Designing a minibinder against ribosome-recycling factor

The binder covers a patch of ribosome-recycling factor where strands, loops and a piece of helix come together, presenting tyrosine rings among polar and charged side chains. The binder itself is a helical protein of 92 residues that meets this patch with its first and third helices. All structures and binding outcomes here are computed, not measured.

Target sequence: METDNLIKETQGKMDGAIKALETQLSGIRTGKASPALVDNIQVQYYGAPTRIRDLANISTPEPRLLVVSPYDPSILSEIERAILGANIGVTPVNDGRVVRIPIPELSEERRKEMTKVASRMAEDAKVSTRNVRRDANDTCRKMQKDSVISEDEREQVLEKIQKITDSTIEKIDSIYKAKEAEVMGE

Starting binder: SRADKKFNQLKKINEELSKKAHKVLNEAQKAEGKSEEELEKIAKAKKDLIKAFKEIIKDMKKALKETKDPEQRKQLKGMIRFSKTILKALKQ

The two are predicted to dock like this:
């Protein structure tokens, strides 16, 4: 029972490290069209700041093209201006029905810079994971020292913590490799 | 299909309600200097539209549970978010 709680808490903390990494990586621009580039940009709509995602259908018909189709045609120009004013390195094109947003390719130098940032984020997540493992192992050894569990139970729990750790590190590597491929345009 | 017909019906109704809401909200923005009678007409129109948008949001959420097509699910979700945005503007 106490060891089941330790394992469950360890898994939860390591899942938290993965979620934090995913959130950090979502902030890295990739040169690939994604609704995330514009969906949180705000437009004034009847006196209230309102996200583009709540005012328009956002699609990616091609890898480097975003298309924003507002549900209310009257705000087409306001959406265009808001995207331009967001200074995200794009030039929207308003054709009277939709706003088309060509996404420029990142230079090879810029892509390598973004990959290095992503690599650092992934390494920080691994360090966090290893710290969680260390704390969990210390708790498990104390349980055995205090005669809450046997030596055999301690070894079983340590093995489970190690398996969770290895799986988490593999997930972190996979998440980083997917982001690297996305940034490099593969 | 039955789901396709329901989706198209809801989309058409949502577009019609949105057009009416756009007109009423624009009238309300130009409301400076309007008579008491005109303001009451706008308020009644807002009240009727609030009721209608609450109903269409409910219907779209029900349809979303039954819809399997990823594109239709995406459009229903977007229409729900937009309808909630209009509803908020009408309640101001």
């Amino acid at each position: 029972m106490e060891t089941d709680n330790l394992i469950k808490e360890t898994q939860g903390k390591m899942d938290g490290a993965i979620k934090a990494l995913e959130t950090q990586l979502s902030g890295i621009r990739t040169g690939k069209a994604s609704p995330a580039l514009v969906d949180n940009i705000q437009v004034q709509y009847y006196g209230a700041p309102t996200r583009i995602r709540d005012l328009a259908n956002i699609s990616t018909p091609e890898p480097r093209l975003l298309v924003v189709s507002p549900y209310d045609p009257s705000i087409l120009s306001e959406i265009e201006r808001a995207i331009l004013g967001a200074n995200i390195g794009v030039t929207p094109v308003n054709d009277g029905r939709v706003v088309r947003i060509p996404i420029p390719e990142l230079s090879e130098e810029r892509r390598k810079e973004m990959t290095k940032v992503a690599s650092r984020m992934a390494e920080d997540a691994k360090v966090s994971t290893r710290n969680v493992r260390r704390d969990a192992n210390d708790t498990c050894r104390k349980m055995q020292k205090d005669s809450v569990i046997s030596e055999d139970e301690r070894e079983q729990v340590l093995e489970k913590i190690q398996k969770i750790t290895d799986s988490t590190i593999e997930k972190i590597d996979s998440i980083y490799k997917a982001k690297e491929a996305e940034v490099m345009g593969e | 299909s039955r789901a396709d017909k329901k989706f198209n019906q809801l989309k058409k109704i949502n577009e019609e309600l949105s057009k009416k809401a756009h007109k009423v909200l624009n009238e309300a923005q130009k409301a400076e200097g309007k008579s008491e009678e005109e303001l009451e007409k706008i308020a009644k129109a807002k009240k009727d539209l609030i009721k209608a948008f609450k109903e269409i949001i409910k219907d779209m959420k029900k349809a979303l549970k039954e819809t399997k097509d990823p594109e239709q699910r995406k459009q229903l979700k977007g229409m729900i978010r937009f309808s909630k945005t209009i509803l908020k503007a009408l309640k101001q």

Each variant is made from, and compared with, the best design so far, called the reference. The starting binder holds that role until a variant improves on it.

1. His22→Phe, Leu25→Val and Phe82→Arg alter both contact helices. On helix 1, His22 hydrogen-bonds to target Tyr46 and Asp72, and Leu25 rests against Tyr46. On helix 3, Phe82 sits among target Tyr45, Leu55 and Tyr71. The predicted effect is that binding gets much weaker. No reliable bound arrangement emerges. Putting a charge among nonpolar groups and removing the histidine's hydrogen bonds are both plausible costs.

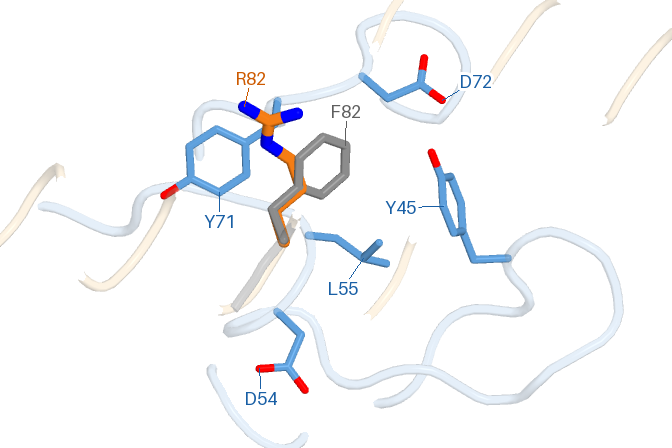
Phe82→Arg laid onto the reference pose, with the old side chain gray, the new one orange, and target Tyr45, Leu55 and Tyr71 blue. Here and below, any dashes link polar atoms that lie close in one sampled model; some don't hold up in repeat predictions, and the text doesn't count them.

2. Leu25→Trp enlarges a contact with target Tyr46, while Gly78→Leu adds a side chain where helix 3 just grazes target Tyr71. Modelling the pair suggests much poorer binding. The binder cannot be placed with confidence. Glycine may let the helix approach more closely than leucine allows, though the tryptophan could also be responsible.

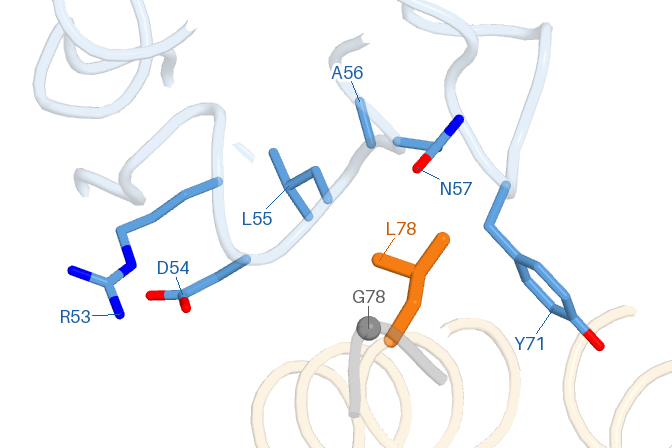
Gly78→Leu beside target Leu55, Ala56, Asn57 and Tyr71.

3. Asn26→Leu replaces a hydrogen-bonding partner of target Tyr46, Gly78→Val adds bulk near target Tyr71, and Phe82→Tyr puts a hydroxyl on the ring lying against target Tyr45, Leu55 and Tyr71. Following these mutations, the complex is predicted to be far less stable. Its geometry is uncertain, but crowding at binder position 78 is again a possible cause.

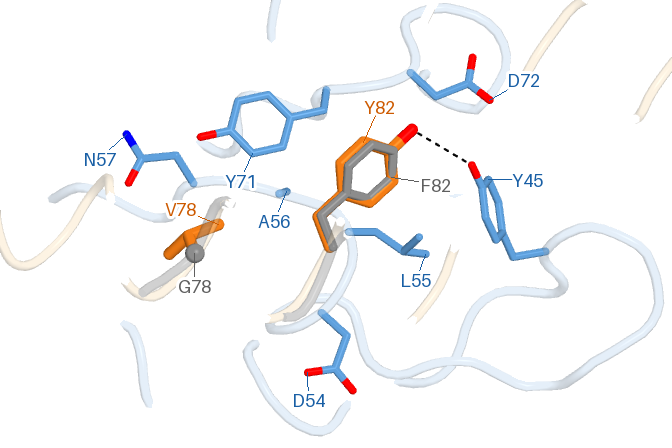
Phe82→Tyr and Gly78→Val with target Tyr45, Leu55 and Tyr71.

4. Gly78→Lys and Arg81→Glu both fall on helix 3. The glycine skims target Tyr71, while Arg81 forms a salt bridge with target Asp54 and hydrogen-bonds to the backbone of target Arg53, despite their like charges. The expected effect is much weaker binding. There is no dependable pose to inspect, but glutamate would presumably turn attraction to Asp54 into repulsion.

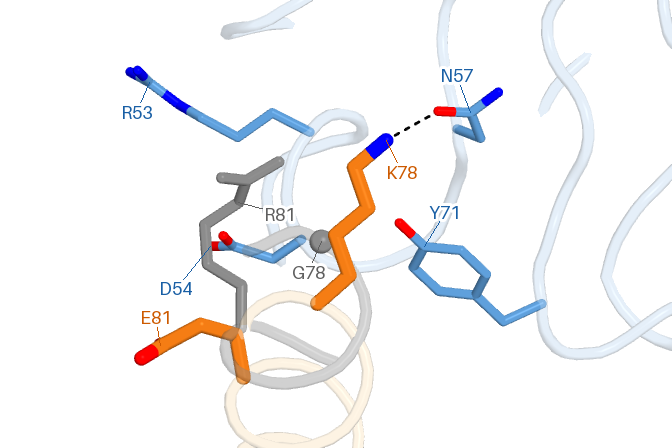
Arg81→Glu and Gly78→Lys with target Arg53, Asp54, Asn57 and Tyr71.

5. Gln29→Asn shortens a helix 1 side chain that leans on target Tyr46, and Gly78→Ile introduces a branched one near target Tyr71. The computed result suggests far poorer binding, with no clear docking position. Since the amide swap is fairly conservative, suspicion falls on the loss of glycine, although that is not tested alone.

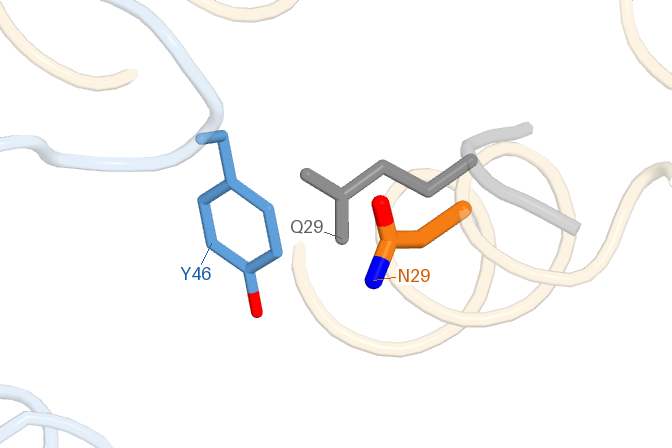
Gln29→Asn next to target Tyr46.

6. Gln29→Phe changes the same contact with target Tyr46, and Lys74→Arg replaces a helix 3 residue that hydrogen-bonds to the backbone of target Ile58. Following both, the modelled complex is about equally stable, so neither is kept. Phe29 still lies against Tyr46, and Arg74 retains the backbone bond while adding one to target Asn57. The new residues seem mostly to do the old jobs.

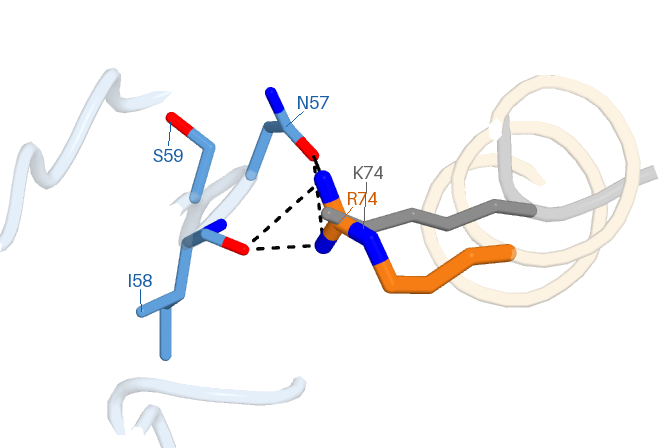
Lys74→Arg alongside target Asn57, Ile58 and Ser59.

7. Lys74→Leu and Arg81→Tyr replace the basic residues that reach the target's Ile58 backbone and Asp54, respectively. Gln92→Trp changes the binder's last residue, which brushes target Tyr46. The predicted effect is that binding gets weaker. The bound geometry is unresolved, but leucine's side chain cannot hydrogen-bond and tyrosine cannot form the salt bridge, which may account for the decline.

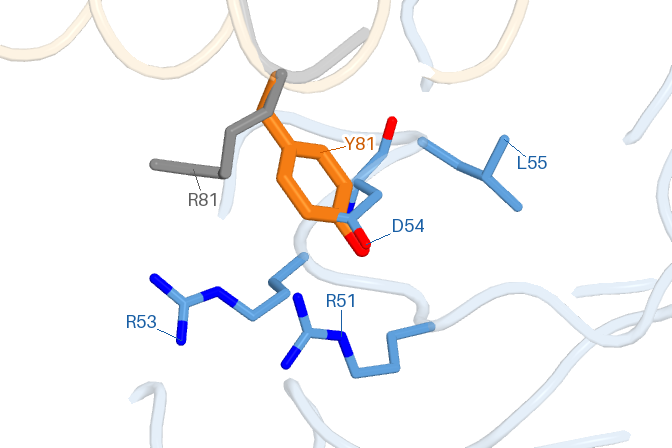
Arg81→Tyr laid onto the reference pose, near target Arg51, Arg53 and Asp54.

8. Lys74→Gln, Gly78→Ile and Phe82→Asp run along one face of helix 3, from the bond with target Ile58, past target Tyr71, to the contact with target Tyr45 and Leu55. Modelling them suggests much poorer binding and yields no trustworthy arrangement. Partly burying a carboxylate is probably costly, as is adding bulk at position 78.

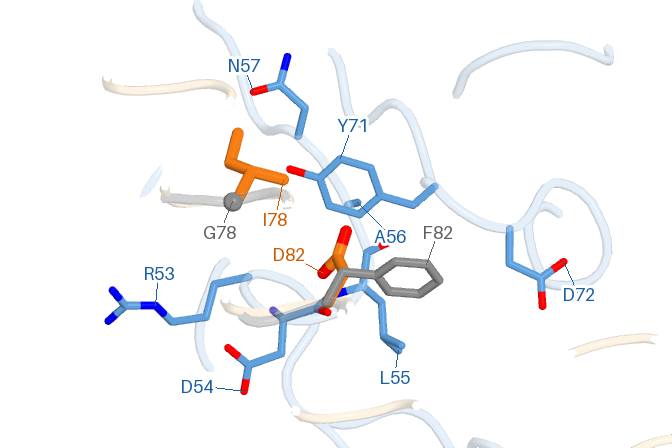
Phe82→Asp and Gly78→Ile laid onto the reference pose, with target Asp54, Leu55, Tyr71 and Asp72.

9. Lys74→Tyr replaces the hydrogen-bond donor to target Ile58, while Thr85→Asn and Ile86→Met change two helix 3 residues resting on target Tyr45. With these in place, the complex is predicted to be far less stable. A poorer fit around Tyr45 could contribute, but without a credible pose the contacts cannot settle the cause.

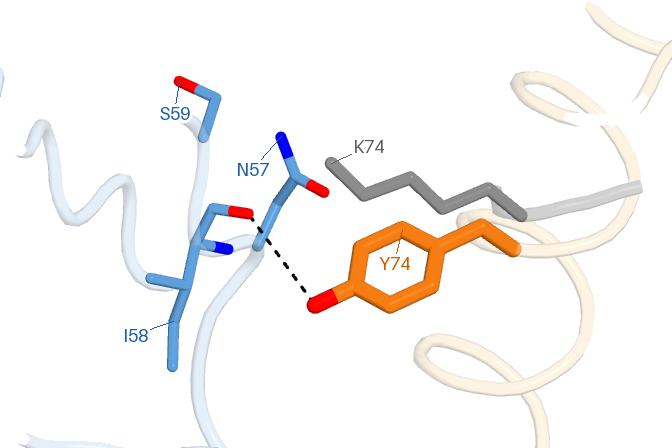
Lys74→Tyr beside target Asn57, Ile58 and Ser59.

10. His22→Ser shortens the residue bonded to target Tyr46 and Asp72, Arg81→Glu reverses the charge facing target Asp54, and Gln92→Tyr alters a glancing contact with Tyr46. The predicted effect is much weaker binding. The binder finds no well-defined position. As in variant 4, repulsion from Asp54 is a reasonable suspect.

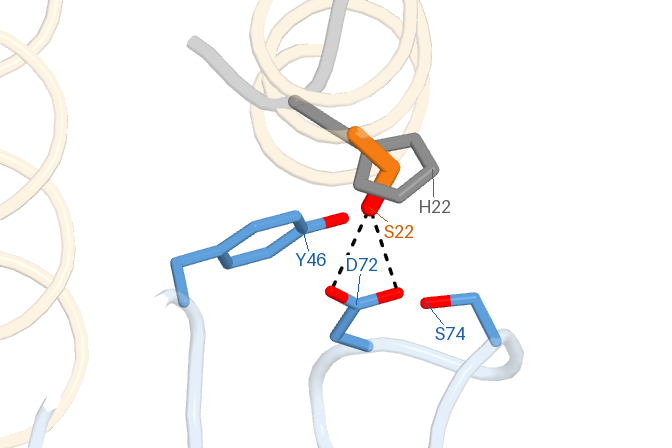
His22→Ser with target Tyr46, Asp72 and Ser74.

11. Leu25→Ile reshapes a contact with target Tyr46, Arg81→Tyr replaces the salt-bridge partner of target Asp54, and Thr85→Leu enlarges a contact with target Tyr45. The prediction suggests far poorer binding, and the placement is unreliable. Every variant lacking Arg81 has now fared worse, which points to the salt bridge, though other mutations always come along.

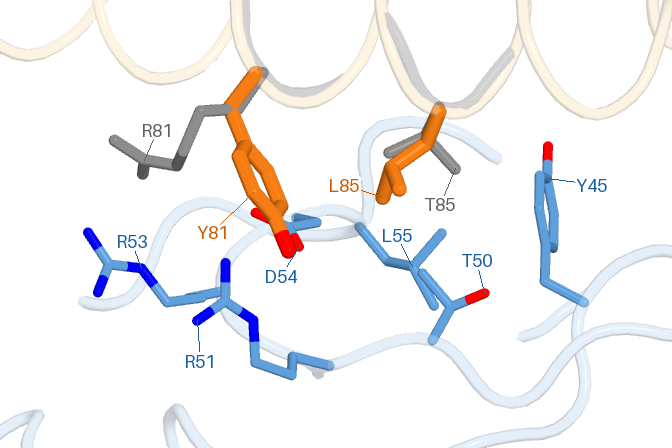
Thr85→Leu and Arg81→Tyr laid onto the reference pose, with target Tyr45, Arg53 and Asp54.

12. Leu25→Tyr and Asn26→Trp put aromatic rings where the binder respectively touches and hydrogen-bonds to target Tyr46, and Thr85→Arg lengthens a residue resting on target Tyr45. Following these mutations, the computed complex is about equally stable, and the reference stays. The binder shifts: Tyr25 lies against Tyr46 and bonds to its backbone, Trp26 only grazes target Gly47, and Arg85 meets target Asp54. Binder Glu15 and Lys19 reach target Pro73, and Ser18 reaches target Asp72, while Gln29 leaves Tyr46 and Arg81 leaves target Arg53. Gains and losses may simply cancel.

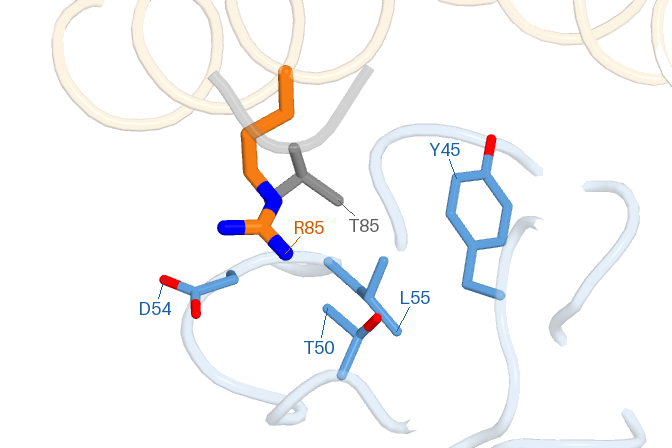
Thr85→Arg among target Tyr45, Thr50, Asp54 and Leu55.

13. Asn14→His on helix 1 and Glu66→Lys on helix 2 change residues that have no consistent contact with the target. The predicted effect is that binding gets stronger, and this variant becomes the reference. His14 now lies against target Tyr71, as does the unchanged binder Met79, while Lys66 still makes no lasting contact. Fuller coverage of the Tyr71 ring is the simplest explanation, though an indirect effect of the charge reversal cannot be excluded.

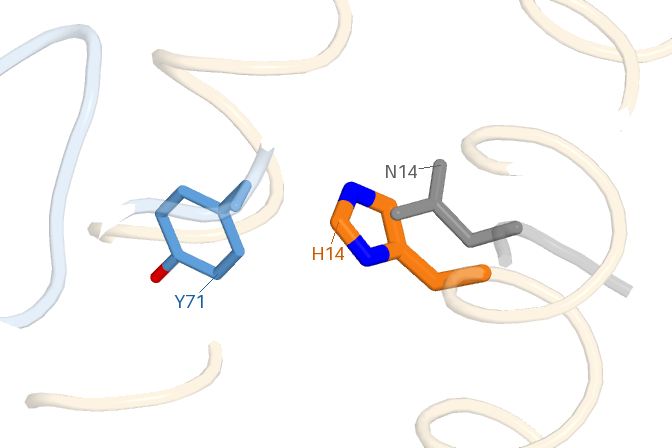
Asn14→His beside target Tyr71.

14. Ser18→Ala on helix 1 and Ala31→Pro in a loop change residues with no persistent target contact, while Phe82→Asn replaces the ring sitting among target Tyr45, Leu55 and Tyr71. Modelling the set suggests better binding, so all three join His14 and Lys66 in the reference. Asn82 hydrogen-bonds to Tyr45 and still touches Tyr71, Ala18 meets target Asp72, and Pro31 stays out of the interface. As the pose shifts, binder Glu15 and Lys19 settle on target Pro73, His22 moves from Asp72 to target Ser74, and Asn26 and Gln29 release target Tyr46. A compact, neutral amide may suit position 82 better than the charged or larger replacements tried earlier, but the accompanying mutations differ, so it cannot take sole credit.

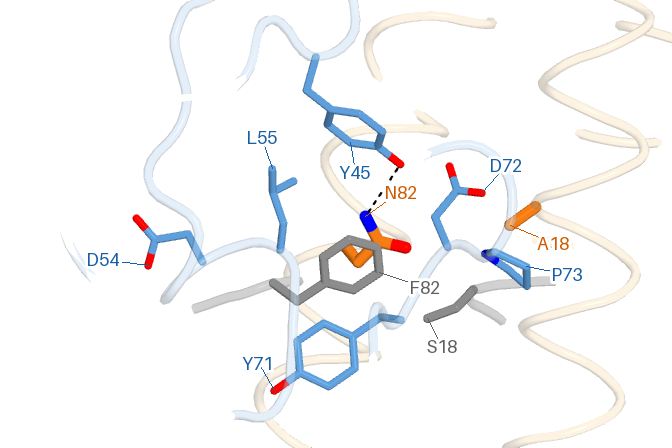
Phe82→Asn and Ser18→Ala with target Tyr45, Tyr71, Asp72 and Pro73.

15. Thr85→Arg replaces a contact with target Tyr45, and Ile86→Val trims a residue that now only skims target Tyr45, Tyr46 and Asp72. Following the pair, the complex is predicted to be far less stable, and both are dropped. No convincing pose remains. Arg85 is tolerated in variant 12, so its fit may depend on its neighbours and the binder's orientation, or the valine may be the problem.

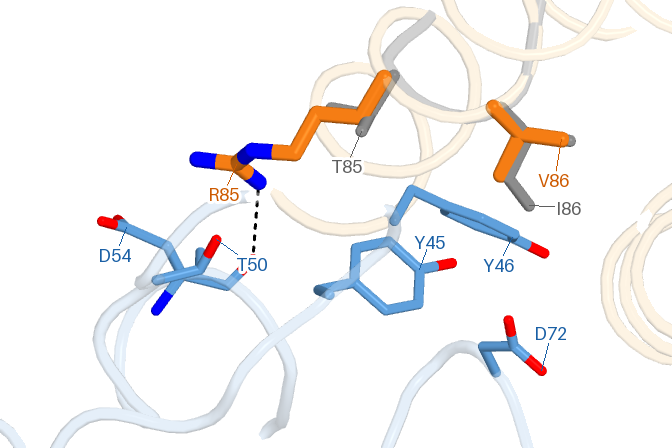
Thr85→Arg and Ile86→Val with target Tyr45, Tyr46, Asp54 and Asp72.

16. Ala18→His, Lys19→Trp and Met79→Ile change the residues lying against target Asp72, Pro73 and Tyr71, respectively. The expected effect is much weaker binding, leaving the reference unchanged. The docking is too uncertain to read contacts from. The two rings may crowd this target loop, and branched isoleucine may not reach Tyr71 as flexible methionine does.

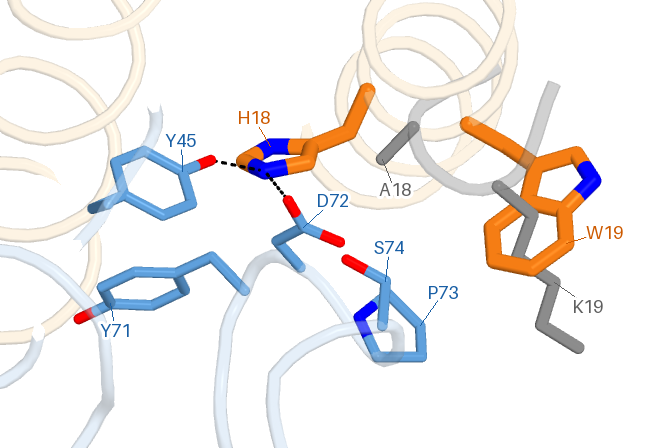
Ala18→His and Lys19→Trp with target Tyr71, Asp72, Pro73 and Ser74.

The best design overall is variant 14, which carries Asn14→His, Ser18→Ala, Ala31→Pro, Glu66→Lys and Phe82→Asn. It is predicted to bind far better than the starting binder, and its interface is modelled with confidence.

Final binder: SRADKKFNQLKKIHEELAKKAHKVLNEAQKPEGKSEEELEKIAKAKKDLIKAFKEIIKDMKKALKKTKDPEQRKQLKGMIRNSKTILKALKQ

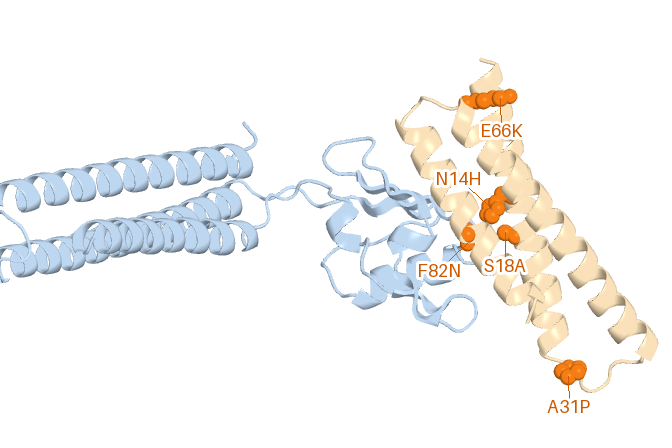
The final complex, with the target pale blue, the binder pale orange, and side chains that differ from the start as orange spheres.

For this target, the predictions favor a binder that surrounds Tyr71 and follows the loop beyond it. Binder His14, Met79 and Asn82 cover that tyrosine with a ring, a flexible nonpolar chain and a small amide. Along helix 1, a small Ala18 fits against target Asp72, the long side chains of Glu15 and Lys19 lie on target Pro73, and His22 meets target Ser74.

At the other tyrosines, the favored arrangement uses modest side chains: binder Asn82 hydrogen-bonds to target Tyr45 with Thr85 alongside, and nonpolar Leu25 and Ala89 rest on target Tyr46. Polar contacts complete the site, with a positive Arg81 paired to target Asp54, and binder Glu71 and Gln75 engaging target Asn57.

The predictions argue against replacing Gly78 with a bulky residue, removing the positive charge at 81, placing a charge at 82, or enlarging 18 and 19 together. Because every variant combines mutations, these are inferences from the overall pattern, with the most consistent support for keeping Gly78 and Arg81.